# Tracing mutations in an antibody against an inhibitor I9 domain protein

The target was an inhibitor I9 domain-containing protein from *Tulasnella calospora* MUT 4182, possibly just one domain of it. The site was a largely helical surface bordered by strands and loops, and the binder was an antibody Fv. All structures and binding outcomes here are computational predictions, and none comes from an assay.

Target: MSTTGTPTAPRGDGSANYIVVFKTNATQDEISSFIRGVKDQGATVNHTYTNAFKGFSAMMKPAHMRSLREHNIIEYIEPDQIVTISPANPTPQAAEPQK

Starting design: VH: QVQLPESGPRLVKPSETLSLTCSVSGESDSSSYYLYTWIRQHPGKGLEWIGNILTDGSTYYSPSLKTRLTISIDTSKNQFYLRLNSATAADTAVYYCARFKLDLIFSPNDDDDMGVWGQGTTVTVSS VL: DIVMTQSPLSLPVTPGEPASISCRSSQSLLYRNRISDNDWYLQKPGQSPQLLIYLNSDRASGVPDRFSGSGSGTYFTLKISRVEAEDVGVYYCMQSVKKPKTFGQGTKVEIK

Predicted structure:
């Protein structure tokens, strides 16, 4: 079965927006250092999450996402979803990206 | 050019410890974060992942080998190690080491993203 | 453990003709229900394995475009559009969605 939603539109180089989720036992110092490292390497961090889970969202290529999930403090990484407005048609197919 | 030669005894007696060293040569960048991996290949069989160690010393071992397996790293020597206790004939294989770069942002064509493998070393467990 | 089952295990080929190798996994390889995440490796005679395809369909650096990967869920295919003599060796599918990482049994490709 495929996706829970459509990711943010990929860039021409194959980059897409991903949500990186830290392990629950990751310390704030580890998290802050990790995010600073991501920014220092030139990534754009779109959001930082601190409530229900600790994490951040950023644009990256799928190959980098796959390597990044091997890091000690990462729980998992998933595509950031684009909210899709269902059409009134009989099939709940994905709507066009813009509304 | 990074190379990962494997070394250690080629013949191990049953019940003894199989010990291998992977030496990383040709490397000048010590600031990167890596996944160091051991893989083996049995005669006439496919590849088997054994386990890995991260630059920070964190390990993960194949469950089938976990009770006998130790993987360790010495970053000052650019070496990582495989220790497999209580060897049996079933441990006879070609052993490969490999290293994967895990830095946060890479070019998609960075050679380290695809892993660098050693040439393999044959270990025979026999009386 | 996720079992990876390849077919065929032996594949004699004629240069210039297409070839196809399949791989089935005992569990879905959709990472986070979104991303097909299987790899294909080639081990040429006397060499260590080298990555050909990652994330189902992406070619590794330097891999010719005659190699393509496809599939989803539990079924994956590696295709060679026109086999060349240098393509001989053993091909492995591999998954890293769940640990332990596991390989298929290998498909030996050789010239008829």
């Amino acid at each position: 079965m495929s996706t829970t939603g459509t990711p943010t539109a990929p860039r021409g180089d194959g980059s897409a927006n991903y949500i990186v989720v830290f392990k629950t036992n990751a310390t704030q110092d580890e998290i802050s250092s990790f995010i600073r490292g991501v920014k220092d390497q030139g990534a754009t961090v779109n959001h930082t999450y601190t409530n229900a889970f600790k994490g951040f969202s950023a644009m990256m290529k799928p190959a980098h996402m796959r390597s990044l999930r091997e890091h000690n403090i990462i729980e998992y990484i998933e595509p950031d979803q684009i909210v899709t407005i269902s059409p009134a048609n009989p099939t709940p197919q994905a709507a066009e990206p813009q509304k | 050019q990074v190379q990962l030669p494997e070394s250690g005894p080629r013949l191990v007696k049953p019940s003894e410890t199989l010990s291998l060293t992977c030496s990383v040569s040709g490397e000048s960048d010590s600031s990167s974060y890596y996944l160091y991996t051991w893989i083996r290949q049995h005669p006439g069989k496919g590849l088997e992942w054994i386990g890995n160690i991260l630059t920070d010393g964190s390990t993960y071992y194949s469950p089938s080998l976990k009770t006998r397996l130790t993987i360790s790293i010495d970053t000052s020597k650019n070496q990582f190690y495989l220790r497999l206790n209580s060897a049996t004939a079933a441990d006879t294989a070609v052993y490969y080491c490999a290293r994967f770069k895990l830095d946060l942002i890479f070019s998609p064509n960075d050679d380290d993203d695809m892993g660098v493998w050693g040439q393999g070393t044959t270990v025979t467990v026999s009386s | 453990d996720i079992v990876m089952t390849q077919s065929p295990l032996s594949l004699p080929v004629t240069p210039g003709e297409p070839a196809s190798i399949s791989c089935r996994s005992s569990q879905s390889l959709l990472y986070r229900n979104r991303i097909s995440d299987n790899d294909w490796y080639l081990q040429k005679p006397g060499q260590s394995p080298q990555l050909l395809i990652y994330l189902n369909s992406d070619r590794a650096s330097g891999v010719p475009d005659r190699f393509s990967g496809s599939g989803s869920g539990t079924y994956f295919t590696l295709k060679i559009s026109r086999v060349e003599a240098e393509d001989v060796g053993v091909y492995y599918c591999m998954q890293s969605v769940k640990k332990p990482k596991t390989f298929g049994q290998g498909t030996k490709v050789e010239i008829k």

Binder residues carry HC (heavy chain) or LC (light chain), and unprefixed residues belong to the target. Numbering is sequential along each chain, not by an antibody scheme.

At the start, the CDR-H3 loop placed HC L104 against the hydrophobic V38 and L68. In CDR-L1, LC D37 and LC D39 paired with R66, while LC Y31 lay against R69 and hydrogen-bonded to the I77 backbone. In CDR-L3, LC K101 paired with E70. Each variant was made from the best design so far, called the template.

## HC S58Y + LC Y31K + LC N33S + LC K101P

The sequence containing these mutations was predicted to bind far more loosely than the template. It could not be placed reliably on the target, so only the old contacts offered clues. LC N33 had no steady partner, but HC S58 had hydrogen-bonded to N72. Lysine at LC 31 may have been repelled by R69, and proline could not replace the LC K101 salt bridge to E70.

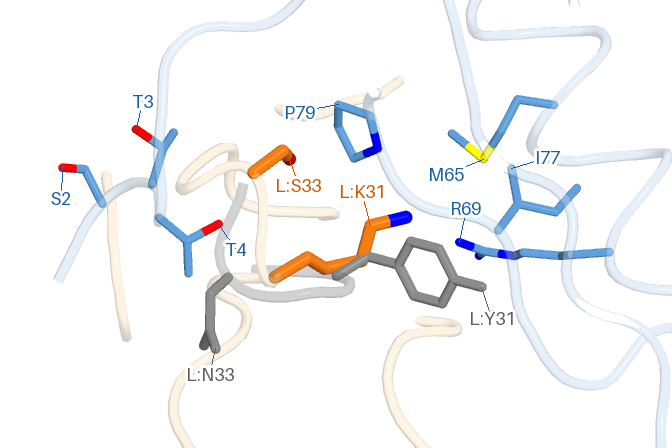
LC N33S and LC Y31K, laid onto the template's pose near M65, R69 and I77, with old side chains gray, new ones orange and target residues blue. Each close-up shows one of several predicted models, with close polar atoms joined by dashes; some don't hold up in repeat predictions, and the text doesn't count them.

## HC Y33E + HC L54H + HC D103N

With these mutations in place, the binder appeared to match the template in predicted affinity. HC E33 in CDR-H1 kept the tyrosine's contact with H71 and added a hydrogen bond, while HC H54 in CDR-H2 still met N72. HC 103 stayed peripheral. Elsewhere, HC D56 gained a hydrogen bond to N72 and HC L104 lost its backbone bond to Q41, perhaps an even trade. The template was retained.

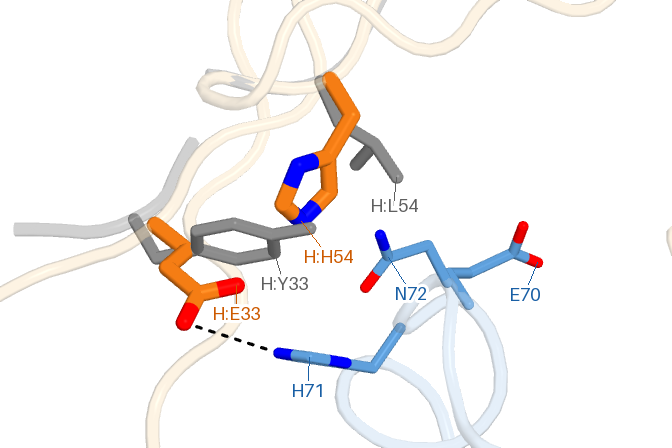
HC L54H and HC Y33E beside E70, H71 and N72.

## HC F106R + LC R32W + LC L55D + LC K101N

For this variant, predicted binding deteriorated sharply, and no trustworthy arrangement emerged. In the template, HC F106 had rested on H64 and LC L55 on P62 and R66. LC R32 and LC K101 had formed salt bridges with E78 and E70, respectively. Removing hydrophobic contacts and charge pairs together was plausibly too much.

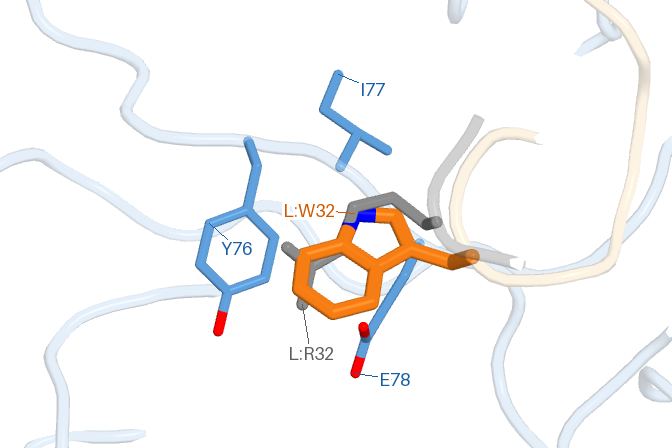
LC R32W, laid onto the template's pose beside Y76, I77 and E78.

## HC L102F + HC I105M + LC L55E

This sequence bound far more loosely in the model, and the binder shifted. The bulkier HC F102 touched S67 and L68 where leucine had touched S67 and E70. HC M105 kept Q41 but lost A43, and LC E55 kept R66 but lost P62. The HC L104 backbone bond to Q41 also disappeared, suggesting that CDR-H3 sat less well despite new heavy-chain hydrogen bonds to E70 and H71.

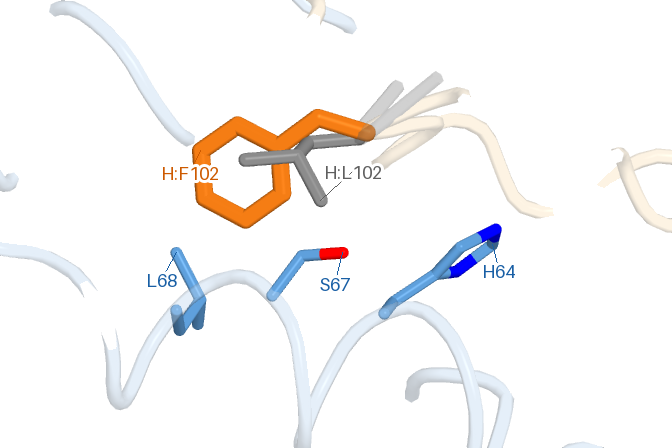
HC L102F near H64, S67 and L68, with the template laid onto the new pose.

## HC Y33N + LC Y31D + LC D37Q + LC Y54V

With these mutations, the binder was predicted to underperform the template by a wide margin. LC D31 gained a salt bridge to R69 but gave up the tyrosine's bond to I77. LC Q37 replaced salt bridges to R66 and R69 with a hydrogen bond to R69. Framework residue LC V54 lost A63, while HC N33 still met H71. The new charge pair apparently could not cover these losses.

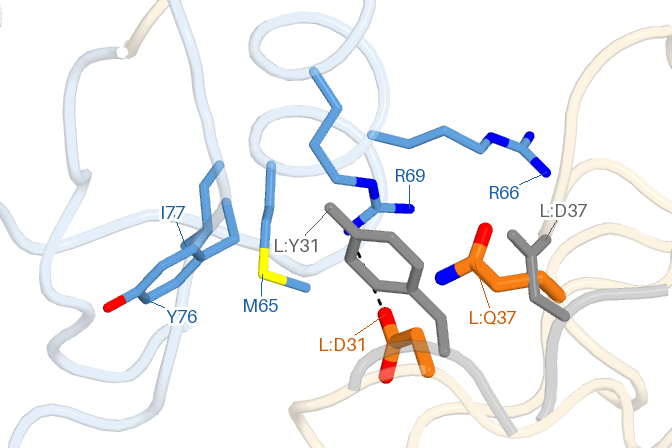
LC D37Q and LC Y31D near R66, R69 and I77.

## HC Y33T + HC L104W + LC L55D

Relative to the template, computed binding deteriorated. HC T33 kept H71, and HC W104 kept the leucine's contacts while also leaning on Q41. LC D55, in CDR-L2, exchanged packing against P62 and R66 for a salt bridge to R66. The contacts did not clearly explain the decline, although burying a charge can cost more in lost hydration than a salt bridge repays.

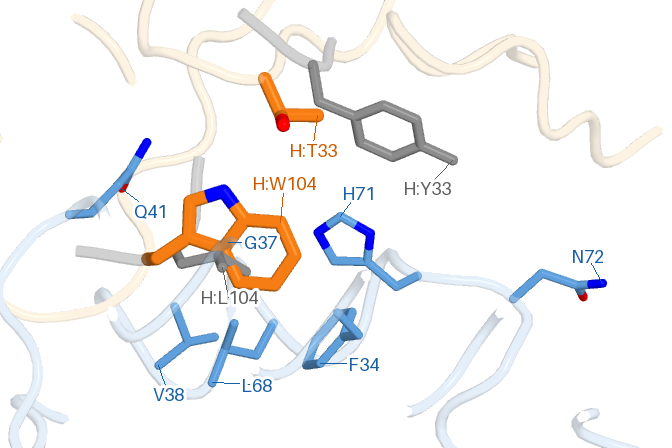
HC L104W and HC Y33T among V38, Q41, L68 and H71.

## HC F100K + HC L104I + LC R34I

The sequence containing these mutations was predicted to bind more tightly, and it became the template. LC R34 had only grazed P79 and Q81, whereas isoleucine settled against Y18, M65, E78 and P79, a mostly hydrophobic patch. HC I104 kept the leucine's contacts, adding packing against Q41 and a backbone hydrogen bond to H64. HC K100 reached S67, where phenylalanine had lacked a steady partner, and HC D113 gained a salt bridge to R66. Any of the mutations could have contributed.

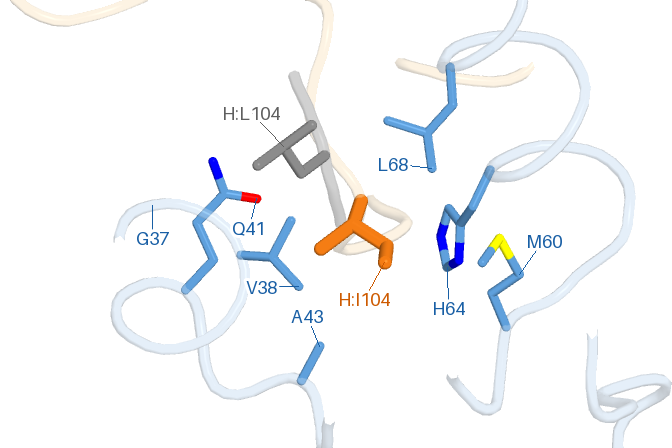
HC L104I among V38, Q41, H64 and L68.

## HC D103Q + LC V97I + LC K101R

With these mutations, the binder appeared to equal the template in modelled affinity, and they were not kept. LC R101 preserved the salt bridge to E70, suggesting that either positive side chain could serve. HC 103 moved from glancing contacts to resting on H64, and LC 97 still only brushed R69. HC D113 lost its pairing with R66, possibly offsetting any gain.

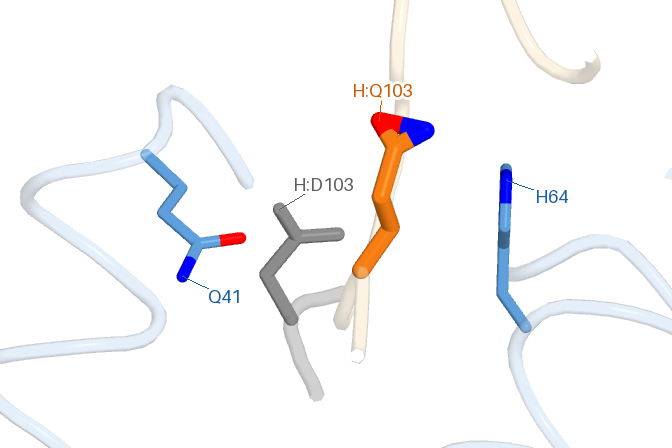
HC D103Q beside Q41 and H64.

## HC D113Y + LC Y31T + LC R32L + LC D37L

For this variant, predicted binding declined. HC Y113 and LC L37 still touched R66 but could not balance its charge, though the tyrosine hydrogen-bonded to E70. The short LC T31 lost M65 and I77. LC L32 left Y76 and E78 for Y18, M65 and P79, while LC I34 lost Y18 and M65. The leucine thus seemed mostly to take over a patch that was already covered.

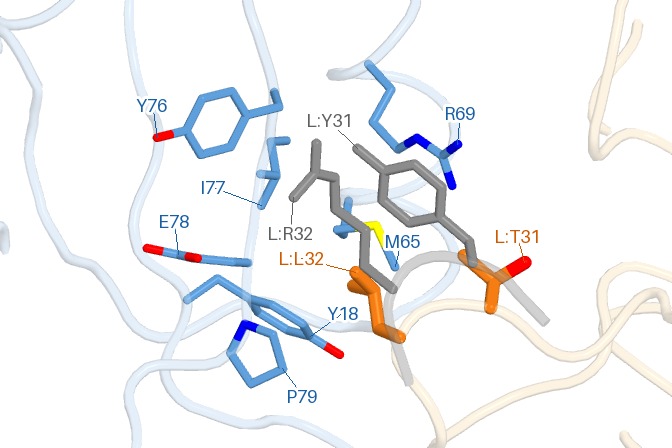
LC R32L and LC Y31T near Y18, M65, R69 and P79.

## HC D103L + HC I105N + HC F106S + LC D37S

This sequence was predicted to bind with about unchanged tightness, so the template stayed. HC L103 remained peripheral, HC N105 kept A43 but lost Q41, and HC S106 gave up the ring's packing against K61 and H64. LC S37 traded its salt bridges for a hydrogen bond to R66, while the LC V97 backbone picked up R69. These positions apparently tolerated small polar residues, at least in combination.

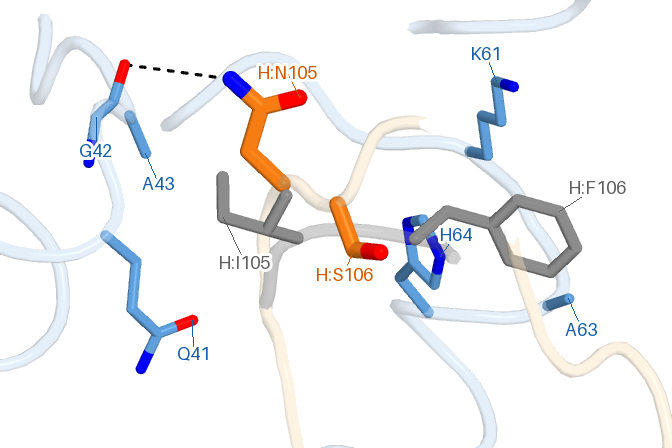
HC I105N and HC F106S near Q41, A43, K61 and H64.

## HC S58T + LC I34L + LC D39N

With these mutations in place, the binder matched the template in predicted binding and did not replace it. LC L34 covered the same patch as isoleucine, suggesting that hydrophobicity mattered more than branching. HC T58 touched N72 without the serine's hydrogen bond, and LC N39 held R66 by a hydrogen bond instead of a salt bridge. Each position kept its partner.

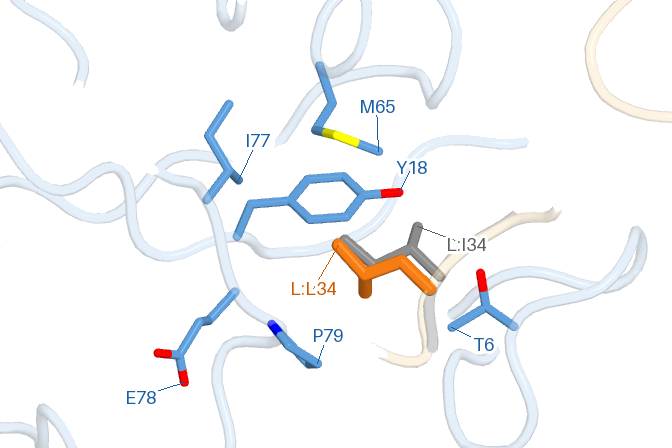
LC I34L against Y18, M65, E78 and P79.

## LC Y31F + LC Y54N + LC L55W

Relative to the template, modelled binding deteriorated greatly. Lacking the hydroxyl, LC F31 made no bond to I77, and it moved from R69 toward P79. LC W55 kept P62 and R66 but exchanged A63 for M65, while LC 54 stayed marginal. The binder shifted, and HC I105 lost A43. The missing hydroxyl or the tryptophan's bulk could each have been responsible.

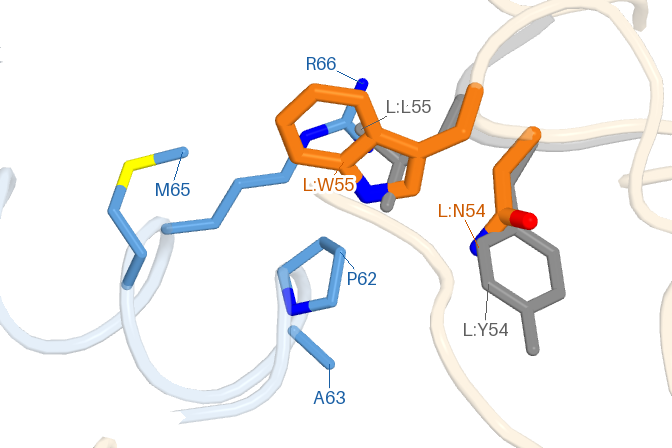
LC L55W and LC Y54N near P62, A63, M65 and R66, with the template laid onto the new pose.

## HC F106D + LC S96Q + LC V97L + LC K99R

The sequence containing these mutations bound more tightly in the prediction and became the template. HC F106 had simply lain against K61 and H64. Aspartate answered their chemistry, with a salt bridge to K61 and a hydrogen bond to H64. In CDR-L3, LC R99 kept the lysine's salt bridge to E70 and also bonded to that residue's backbone. LC Q96 lost the serine's bond to R66, and LC L97 stayed marginal.

The binder shifted, with HC Y60 taking over N72 from HC L54 and HC S58. The new polar contacts plausibly helped, but no mutation was tested alone.

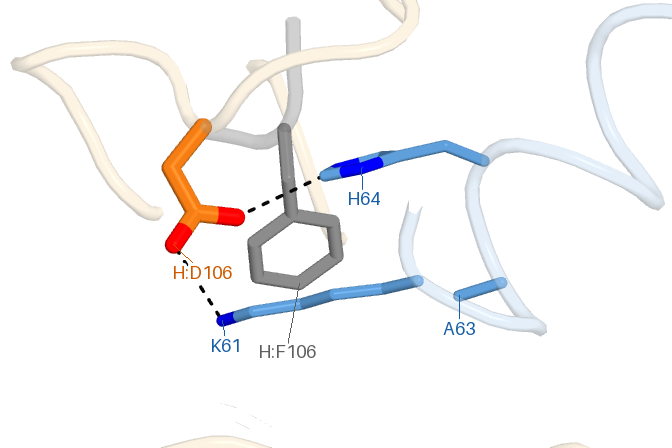
HC F106D beside K61, A63 and H64.

## HC Y33G + LC Y31K + LC D39F

With these mutations, predicted binding fell far below the template's, and the complex could not be modelled with confidence. Glycine removed the ring that had met F34 and H71. Lysine replaced the tyrosine spanning M65, R69 and I77, and phenylalanine removed an acidic partner of R66. A more positive CDR-L1 probably suited the target's arginines poorly.

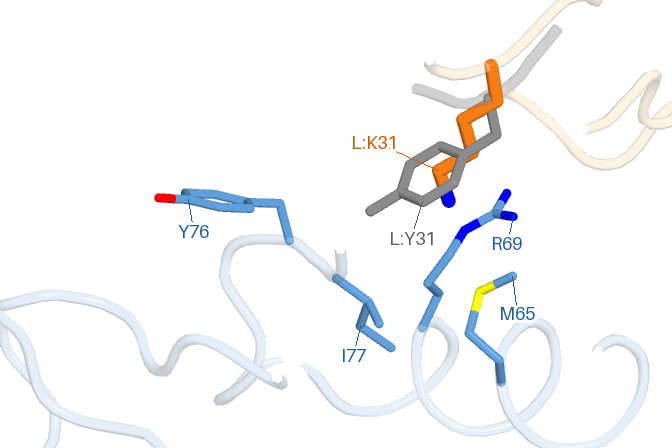
LC Y31K, laid onto the template's pose near M65, R69 and I77.

## HC K100Y + HC D106K + LC R32N

For this variant, computed binding weakened. HC Y100 lost the lysine's hydrogen bond to S67 and found no steady replacement. HC K106 bonded to S67 instead of K61 and H64, perhaps pushed away by the like charge of K61. LC N32 traded packing against Y76 for a bond to the I77 backbone, and HC Y60 lost N72.

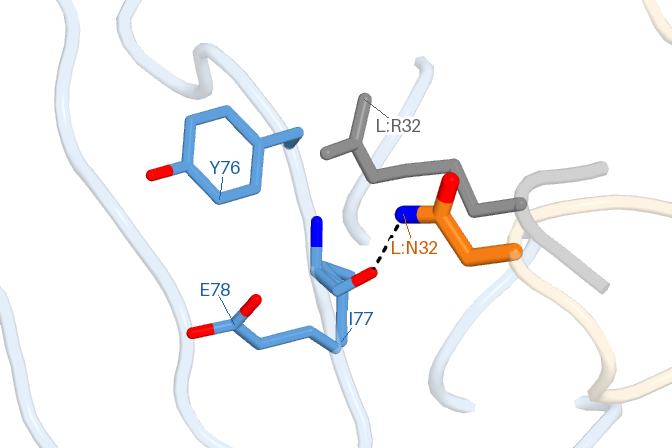
LC R32N beside Y76, I77 and E78.

## LC Y31W + LC D37Y + LC Q96Y

This sequence was predicted to bind far more loosely. LC W31 moved to Y76 and E78, while LC Y37 took over R69 and the I77 backbone bond, giving up the aspartate's salt bridges. LC 96, previously marginal, bonded to R69 through its backbone. The binder shifted and HC Y60 lost N72, suggesting that the larger rings fitted only by disturbing the wider interface.

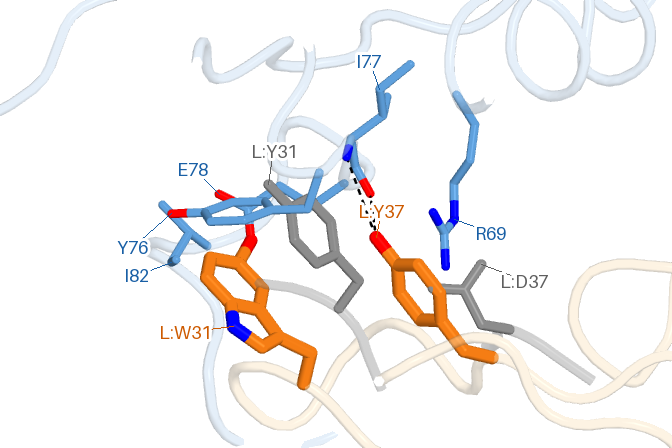
LC Y31W and LC D37Y near R69, Y76, I77 and E78, with the template laid onto the new pose.

## The final design

The best design carried HC F100K + HC L104I + LC R34I together with HC F106D + LC S96Q + LC V97L + LC K99R. Its predicted binding was far better than the starting design's, and its interface was modelled with confidence.

Final design: VH: QVQLPESGPRLVKPSETLSLTCSVSGESDSSSYYLYTWIRQHPGKGLEWIGNILTDGSTYYSPSLKTRLTISIDTSKNQFYLRLNSATAADTAVYYCARKKLDIIDSPNDDDDMGVWGQGTTVTVSS VL: DIVMTQSPLSLPVTPGEPASISCRSSQSLLYRNIISDNDWYLQKPGQSPQLLIYLNSDRASGVPDRFSGSGSGTYFTLKISRVEAEDVGVYYCMQQLKRPKTFGQGTKVEIK

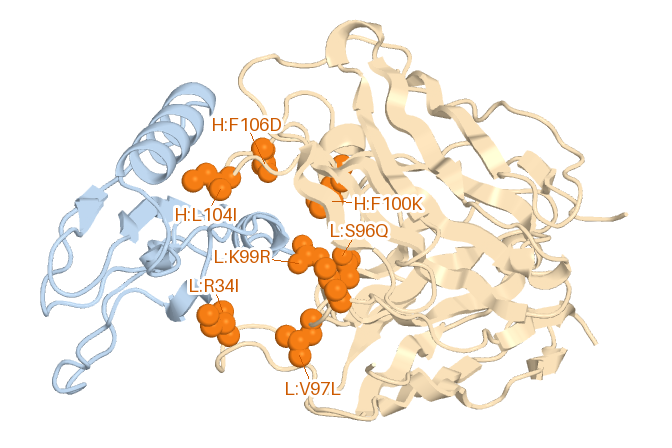
The whole final complex, with the target pale blue, the binder pale orange and side chains that differ from the start as orange spheres.

## What this target wants from a binder

Because mutations always came in groups, these preferences are inferences. The predictions favored medium-sized aliphatic side chains on the hydrophobic patches: isoleucine at HC 104 against V38, A43, M60 and L68, isoleucine or leucine at LC 34 against Y18, M65 and P79, and leucine at LC 55 against P62 and A63. They also favored tyrosine at LC 31, whose ring met M65 and R69 while its hydroxyl reached the I77 backbone.

Around these, the predictions favored complementary charges: aspartate at HC 106 for K61, basic residues at LC 99 and LC 101 for E70, and aspartates at LC 37 and LC 39 for R66. Serine at HC 106 or LC 37, and asparagine at LC 39, were tolerated.

The predictions argued against replacing LC Y31, putting an acid or tryptophan at LC 55, or placing a positive charge at HC 106. Variants that removed the charge at LC 32 or LC 101, or put bulky hydrophobic residues at LC 37 or LC 39, were also consistently predicted to bind more weakly.